The starting design was a 122-residue nanobody against CLEC4E from Mytilus.

Target sequence: MYFGIFVVLGLIESIRAPCPTTGWTHVGDSCYFFNWEKMAWSEAMEWCRSEGGYLAELNTKEENNKIQHLASIRHQEYYWLGARDEKTEGQWVWENSGTPVTFTDWWPGEPNIDDATIQDCLTLFSSLRFKWLDNDCQKLRRSICEIKLSH

Starting nanobody: QVQLVESGGGVVQAGGSLRLSCAASGSTSNIVRMAWYRQAPGNVRRLVAAIHVGIGELNYEDSVRGRFTISRDNAENTVSLQMNSLKPEDTAIYYCNVVTKDPGDHDYEDSWGQGTQVTVSS

Backbone model:
């Protein structure tokens, strides 16, 4: 059987649904799901993993801007992302990839270090233009899951 | 901890003007952002205009830029939205929003007004 779907619009790559069909949005090389259920950070990560993904990792301005836009057309809330502060080293790390956070989009004055005894987690807040904040990881927030696509 | 009361909504013909006002009371010393949002039936609440209290930065939705002006008044406890050249598409419930930063745990909390209806007839 030929891949007849490949011929419809000329030269295109493999024609598979790039994202799971229910609730996931394709952006660039990834699929994103906005989980409306409020959970602590670790439970949100576990939920994303149960769906085959991880809490979203925003590594570029372009990716960050697109996710902020998608969040803006949804609910007015906090959303967990996939980074945590390494308290003993003062570095933020993307949990799934294990890489240091280098691109950032902090709200002015963030991150706060006054909570030095508690591991802080990365979140976005709608009422601060979805800029980045550190939050106590035990707070109950919505979350954004990511699945990286292979091509 | 912050209570918000909106006023100034109503019915106006296309091309007209309205001024919305929002008075904040309660724990107002920790306000970091004041904003107006709007919600048309069947849609999510979306940002219209905002002002960053500390640095004074203003943000506007593209469709209202040049027509709407957000401002704070003398006591900095009131935020207003001057809406000029109104269009039927501006019809919505308008909500005042204020964000405070808790000095203890540094968490951000938003407060919302009850909403005020703006109806623009053609």
């Amino acid at each position: 059987m030929y891949f007849g779907i490949f011929v419809v619009l000329g030269l295109i790559e493999s024609i598979r649904a790039p994202c799971p069909t229910t609730g996931w949005t394709h952006v660039g090389d990834s699929c994103y799901f906005f989980n409306w259920e409020k959970m602590a950070w670790s439970e949100a990560m576990e939920w994303c993993r149960s769906e085959g993904g991880y809490l979203a990792e925003l590594n570029t301005k372009e990716e960050n801007n697109k996710i902020q836009h998608l969040a803006s057309i949804r609910h007015q809330e906090y959303y967990w992302l996939g980074a945590r502060d390494e308290k003993t080293e003062g570095q933020w790390v993307w949990e799934n990839s294990g890489t240091p956070v280098t691109f950032t989009d902090w709200w002015p004055g963030e991150p706060n270090i006054d909570d030095a005894t508690i591991q802080d987690c990365l979140t976005l807040f709608s009422s601060l233009r979805f800029k980045w904040l550190d939050n106590d990881c035990q707070k109950l927030r919505r979350s954004i899951c990511e699945i990286k696509l292979s091509h | 901890q912050v209570q918000l009361v909106e006023s100034g909504g109503g019915v106006v013909q296309a091309g007209g003007s309205l001024r919305l006002s929002c008075a904040a009371s309660g724990s107002t010393s920790n306000i970091v952002r004041m904003a107006w949002y709007r919600q048309a039936p069947g849609n999510v609440r979306r940002l219209v205009a905002a002002i960053h209290v500390g640095i004074g930065e203003l943000n506007y939705e593209d469709s209202v830029r040049g027509r709407f002006t957000i401002s704070r008044d003398n006591a900095e406890n009131t935020v207003s939205l001057q809406m000029n050249s109104l269009k039927p598409e501006d019809t919505a419930i308008y909500y005042c929003n204020v964000v405070t930063k808790d000095p203890g745990d540094h968490d951000y909390e938003d407060s919302w007004g009850q909403g005020t209806q703006v109806t623009v007839s053609s």

Numbering runs sequentially along each chain, without an antibody scheme. The nanobody sat on the target mainly through CDR3, which lay against an aromatic and aliphatic patch (target W107, F125, L128 and L133) and paired its D105 and D107 with basic residues nearby. CDR1 and CDR2 reached target W107 and the loop from S127 to R129. All structures and changes in binding described here were predicted by computation, and none was observed in an experiment.

## Y108G

In CDR3, Y108 rested against target W107, E110, F125, L128 and L133, with a hydrogen bond to target E110 and another from its backbone to target Y78. Replacing it with glycine made predicted binding far weaker. The variant could not be placed reliably on the target, probably because nothing remained to cover the hydrophobic patch.

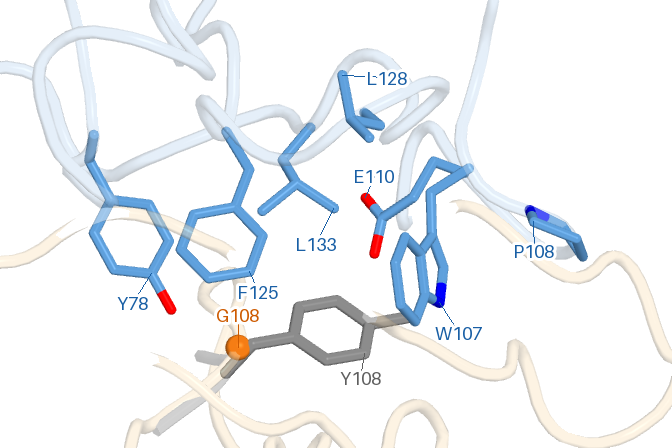
Y108G with target Y78, W107, E110, F125, L128 and L133, showing the old side chain in gray, the new residue in orange and the target's residues in blue. In every panel, a dashed line is a polar contact in that particular model; the description keeps to bonds found in a majority of the models.

## D110Q

Binder D110, also in CDR3, touched target F125 and hydrogen-bonded to target S127. With glutamine there, the design ranked far lower than its parent. No dependable pose emerged, but a longer, uncharged side chain may have fitted poorly beside S127.

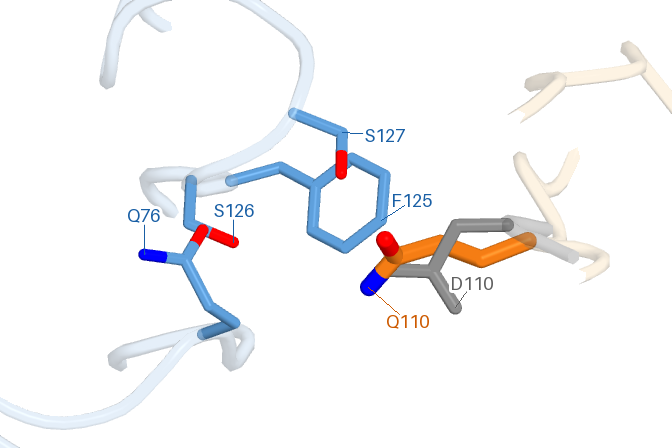
D110Q beside target Q76, F125, S126 and S127.

## H106Y and D110T

This variant put tyrosine in place of H106, which contacted target N112 and hydrogen-bonded to target D114, and threonine in place of D110, the partner of target F125 and S127. The predicted effect was negative. The binding geometry was uncertain, and the cost could not be assigned to either mutation alone.

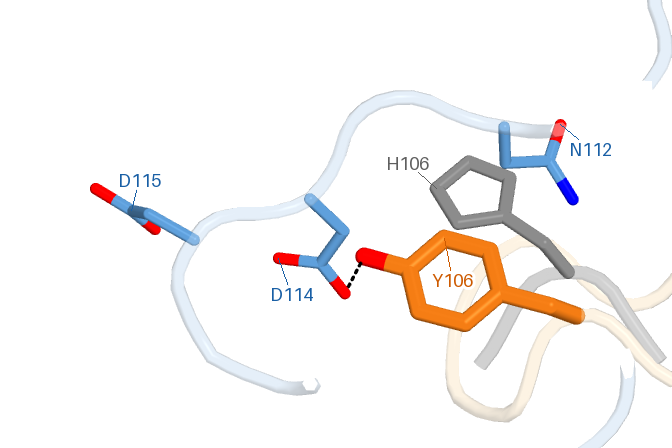
H106Y near target N112, D114 and D115.

## Y108I

Isoleucine replaced the tyrosine that covered the hydrophobic patch and bonded to target E110. The variant was predicted to bind much worse and had no well-defined pose. Hydrophobicity alone seemed insufficient, as isoleucine offers neither a broad ring nor a hydroxyl.

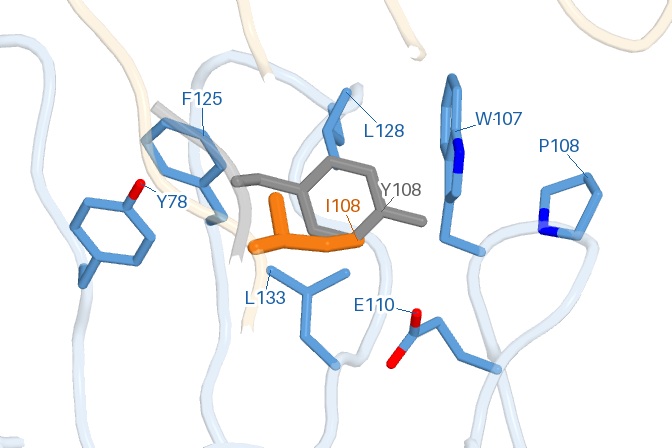
Y108I among target Y78, W107, E110, F125, L128 and L133.

## R33G

R33 in CDR1 lay against target W107, S127 and L128 and hydrogen-bonded to the S127 backbone. Cut back to glycine, the design ranked higher and became the parent. G33 made no lasting contact, but binder I55 now met target P108. Removing a bulky positive residue near target R129 may have let the neighboring loops settle more comfortably.

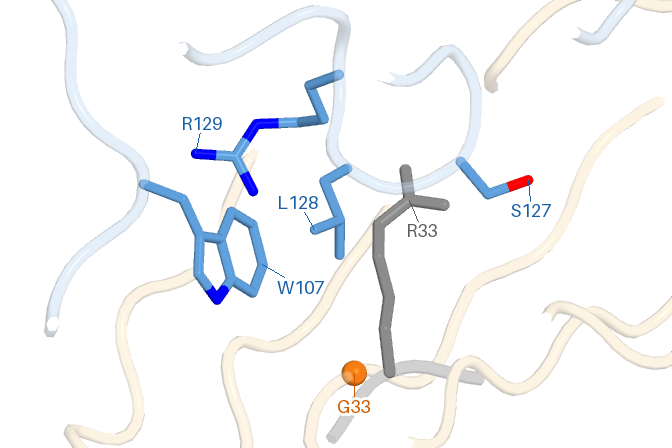
R33G facing target W107, S127, L128 and R129.

## D107G

In the R33G parent, binder D107 hydrogen-bonded to target N135, leaned on target K139 and formed salt bridges with K139 and R141. A glycine at this position ranked far worse. The model found no convincing placement, plausibly because the basic pair had lost its acidic partner and CDR3 had become more flexible.

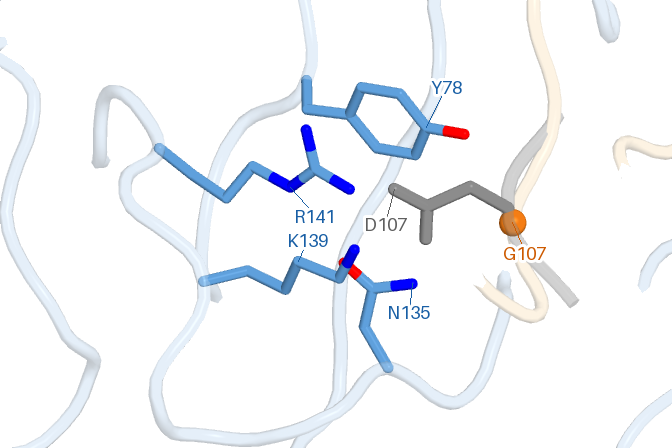
D107G, overlaid on the earlier design's pose, with target Y78, N135, K139 and R141.

## N97H

N97, at the start of CDR3, only grazed target S127 before it was changed to histidine. Predicted binding was much weaker. H97 made fuller contact with S127, but binder D107 lost its hydrogen bond to target N135. The ring may have nudged CDR3 out of its preferred position.

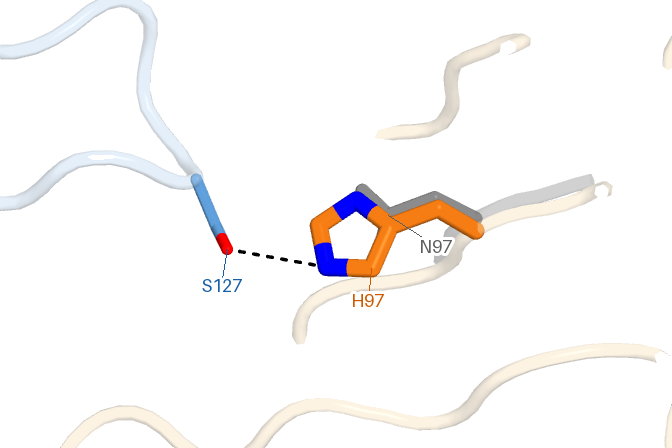
N97H next to target S127.

## D107E

Glutamate lengthened the acidic side chain that engaged target N135, K139 and R141. This variant ranked lower than the parent. E107 kept both salt bridges, but the bond to N135 disappeared, as did the bridge from binder D105 to K139. Retaining the charge probably explained why it fared better than glycine, while the full network seemed to need aspartate's shorter reach.

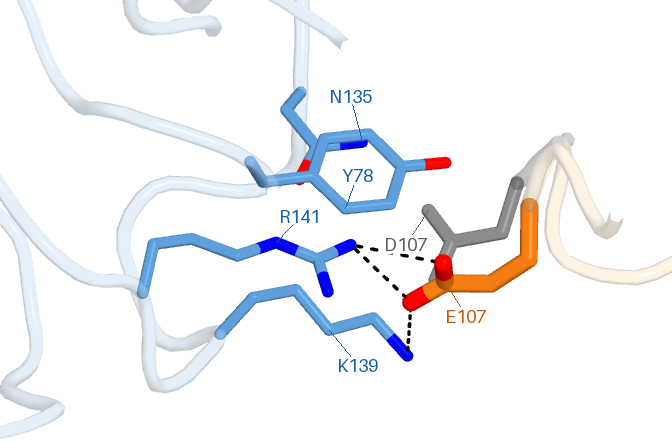
D107E with target Y78, N135, K139 and R141.

## V32L

V32 in CDR1, in marginal contact with target W107, was enlarged to leucine. The predicted effect was strongly negative. L32 still only brushed W107, and binder R45 gained a backbone hydrogen bond to target Q76. These contacts did not explain the drop.

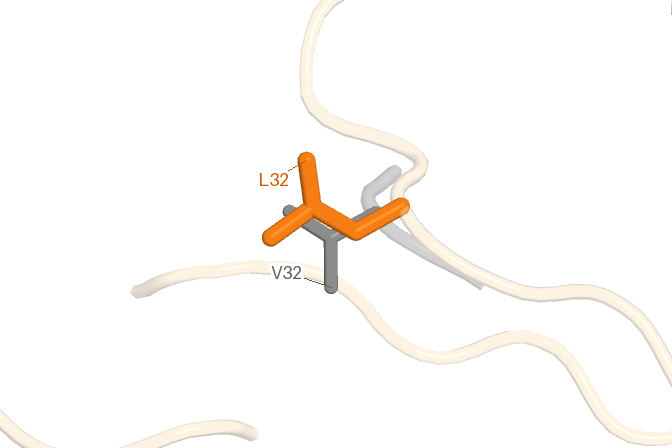
V32L, with no target residue close enough to be drawn.

## Y108T

Threonine took the place of the tyrosine spanning target W107, E110, F125, L128 and L133. The design ranked far lower, and its pose was unresolved. Alongside glycine and isoleucine, this suggested that the site needed the size and reach of the aromatic ring, for which a hydroxyl on a short side chain was no substitute.

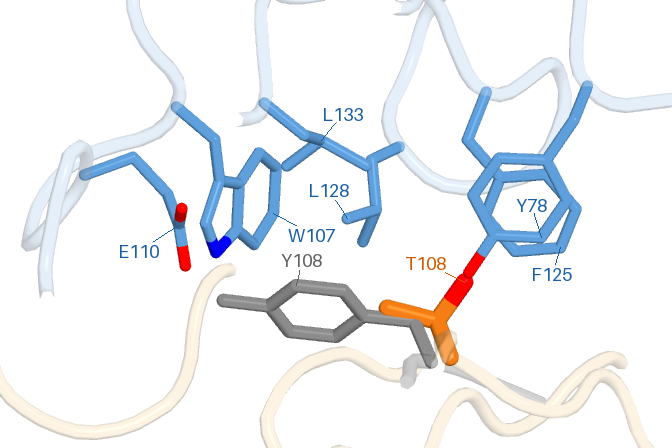
Y108T, overlaid on the earlier design's pose, with target Y78, W107, E110, F125, L128 and L133.

## I55W

I55 in CDR2 had touched target P108 since R33G was introduced. Its tryptophan variant was predicted to bind worse. W55 met the same proline and found no new partner, so the added bulk apparently brought no benefit, although the contacts gave no clear cause for the loss.

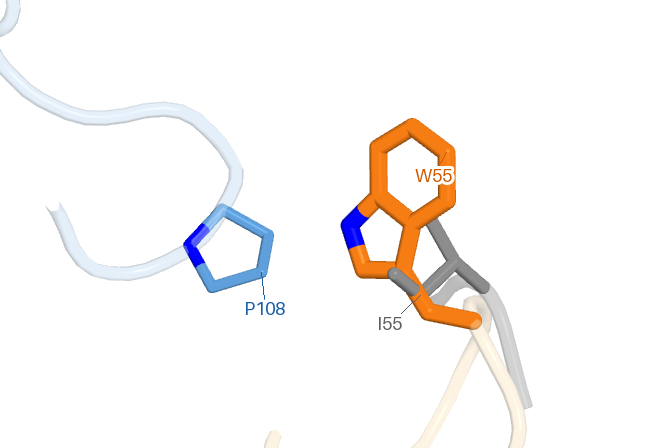
I55W beside target P108.

## D110Y

The binder aspartate beside target F125 and S127 was changed to tyrosine. It ranked far worse than the parent, with no trustworthy pose to inspect. As with glutamine, the likely problem was the larger side chain, the missing charge or both, even with an aromatic neighbor available in F125.

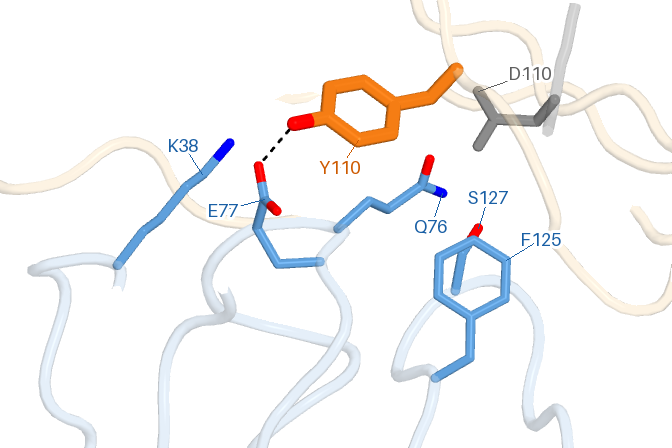
D110Y near target K38, Q76, E77, F125 and S127.

## H52T

H52 in CDR2, which rested on target W107 and P108 in the parent, became threonine. Predicted binding was stronger, and the mutation was carried forward with R33G. T52 stayed against W107 and added a hydrogen bond to target R129. Binder V32 also closed onto W107, while binder D107 lost its packing against target K139. A small polar residue probably suited the space between W107 and R129.

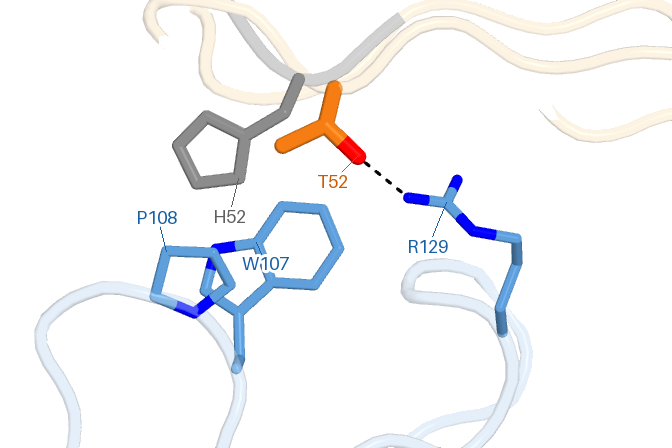
H52T with target W107, P108 and R129.

## T52K

Lysine then replaced the threonine that touched target W107 and bonded to target R129. This design ranked much lower. K52 reached target W107 and P108 but made no bond to R129. In CDR3, D107 regained its packing on target K139, but K101 lost its hydrogen bond to target N112, D105 its bridge to target K139, and D110 its packing on target S127. A long positive side chain near R129 may have shifted the whole nanobody.

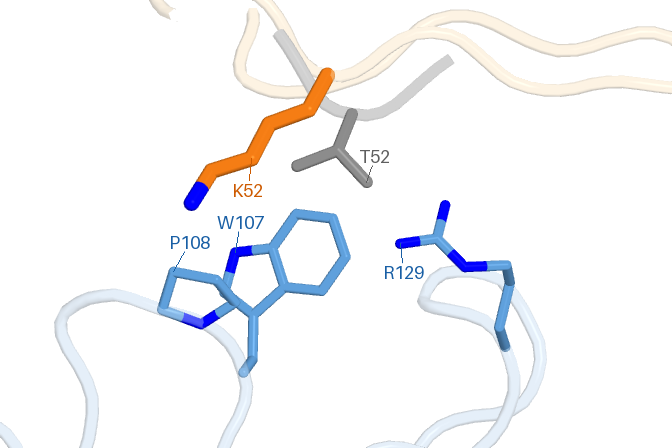
T52K with target W107, P108 and R129.

## G33Q and A50D

G33, which had no stable target contact, became glutamine, while A50 in CDR2, which lay against target R129, became aspartate. Together they ranked better than the R33G/H52T parent, and both were kept.

Q33 hydrogen-bonded to the backbone of target S127 and touched target L128, recovering some of the original arginine's contacts without its charge. D50 formed a salt bridge with R129, and binder E57 added both a salt bridge and a backbone hydrogen bond to that arginine. Framework Y37 met target Q76. In exchange, binder V32 and T52 came away from target W107, and binder L47 from R129. Better charge pairing around R129 was a plausible contributor, but neither mutation was tested alone.

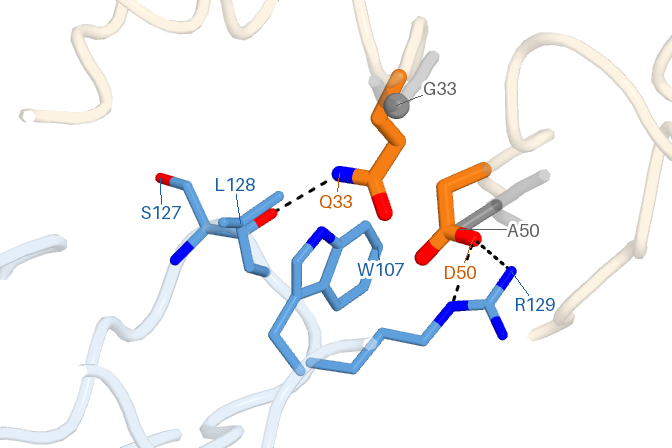
G33Q and A50D facing target W107, S127, L128 and R129.

## The final design and what the target favored

The best design carried R33Q, A50D and H52T relative to the start. It was predicted to bind far better than the starting nanobody, with a confidently modelled interface.

Final nanobody: QVQLVESGGGVVQAGGSLRLSCAASGSTSNIVQMAWYRQAPGNVRRLVADITVGIGELNYEDSVRGRFTISRDNAENTVSLQMNSLKPEDTAIYYCNVVTKDPGDHDYEDSWGQGTQVTVSS

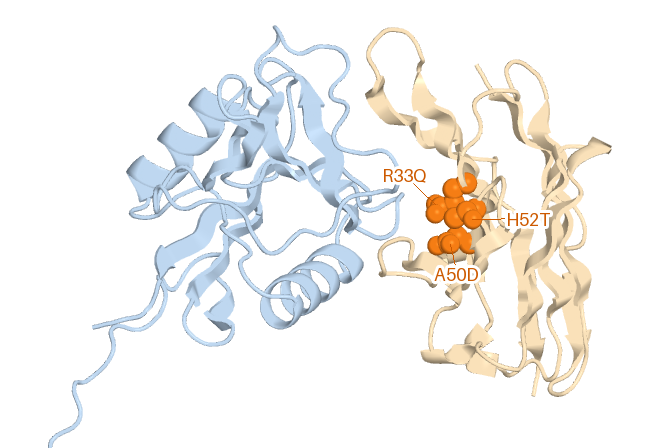
The final complex, with the target in pale blue, the binder in pale orange and the side chains that differ from the start as orange spheres.

The predictions favored leaving CDR3 intact as the core of the interface. That meant tyrosine at binder position 108 to cover the hydrophobic patch and bond to target E110, aspartate at 107 for target N135, K139 and R141, and aspartate at 110 for target S127. Binder V99, K101, D105 and H106 supported these contacts, while framework Y37, V44 and W112 rested on the target's I73, R74 and Q76.

The predicted gains came from CDR1 and CDR2, facing the target loop from S127 to R129. There the model preferred an uncharged residue at binder position 33 and a small polar one at 52, and did best with glutamine at 33 combined with aspartate at 50. It disfavored long positive side chains near target R129, extra bulk at binder positions 32, 55, 97 and 110, a longer or absent side chain at 107, and smaller, nonaromatic replacements for Y108.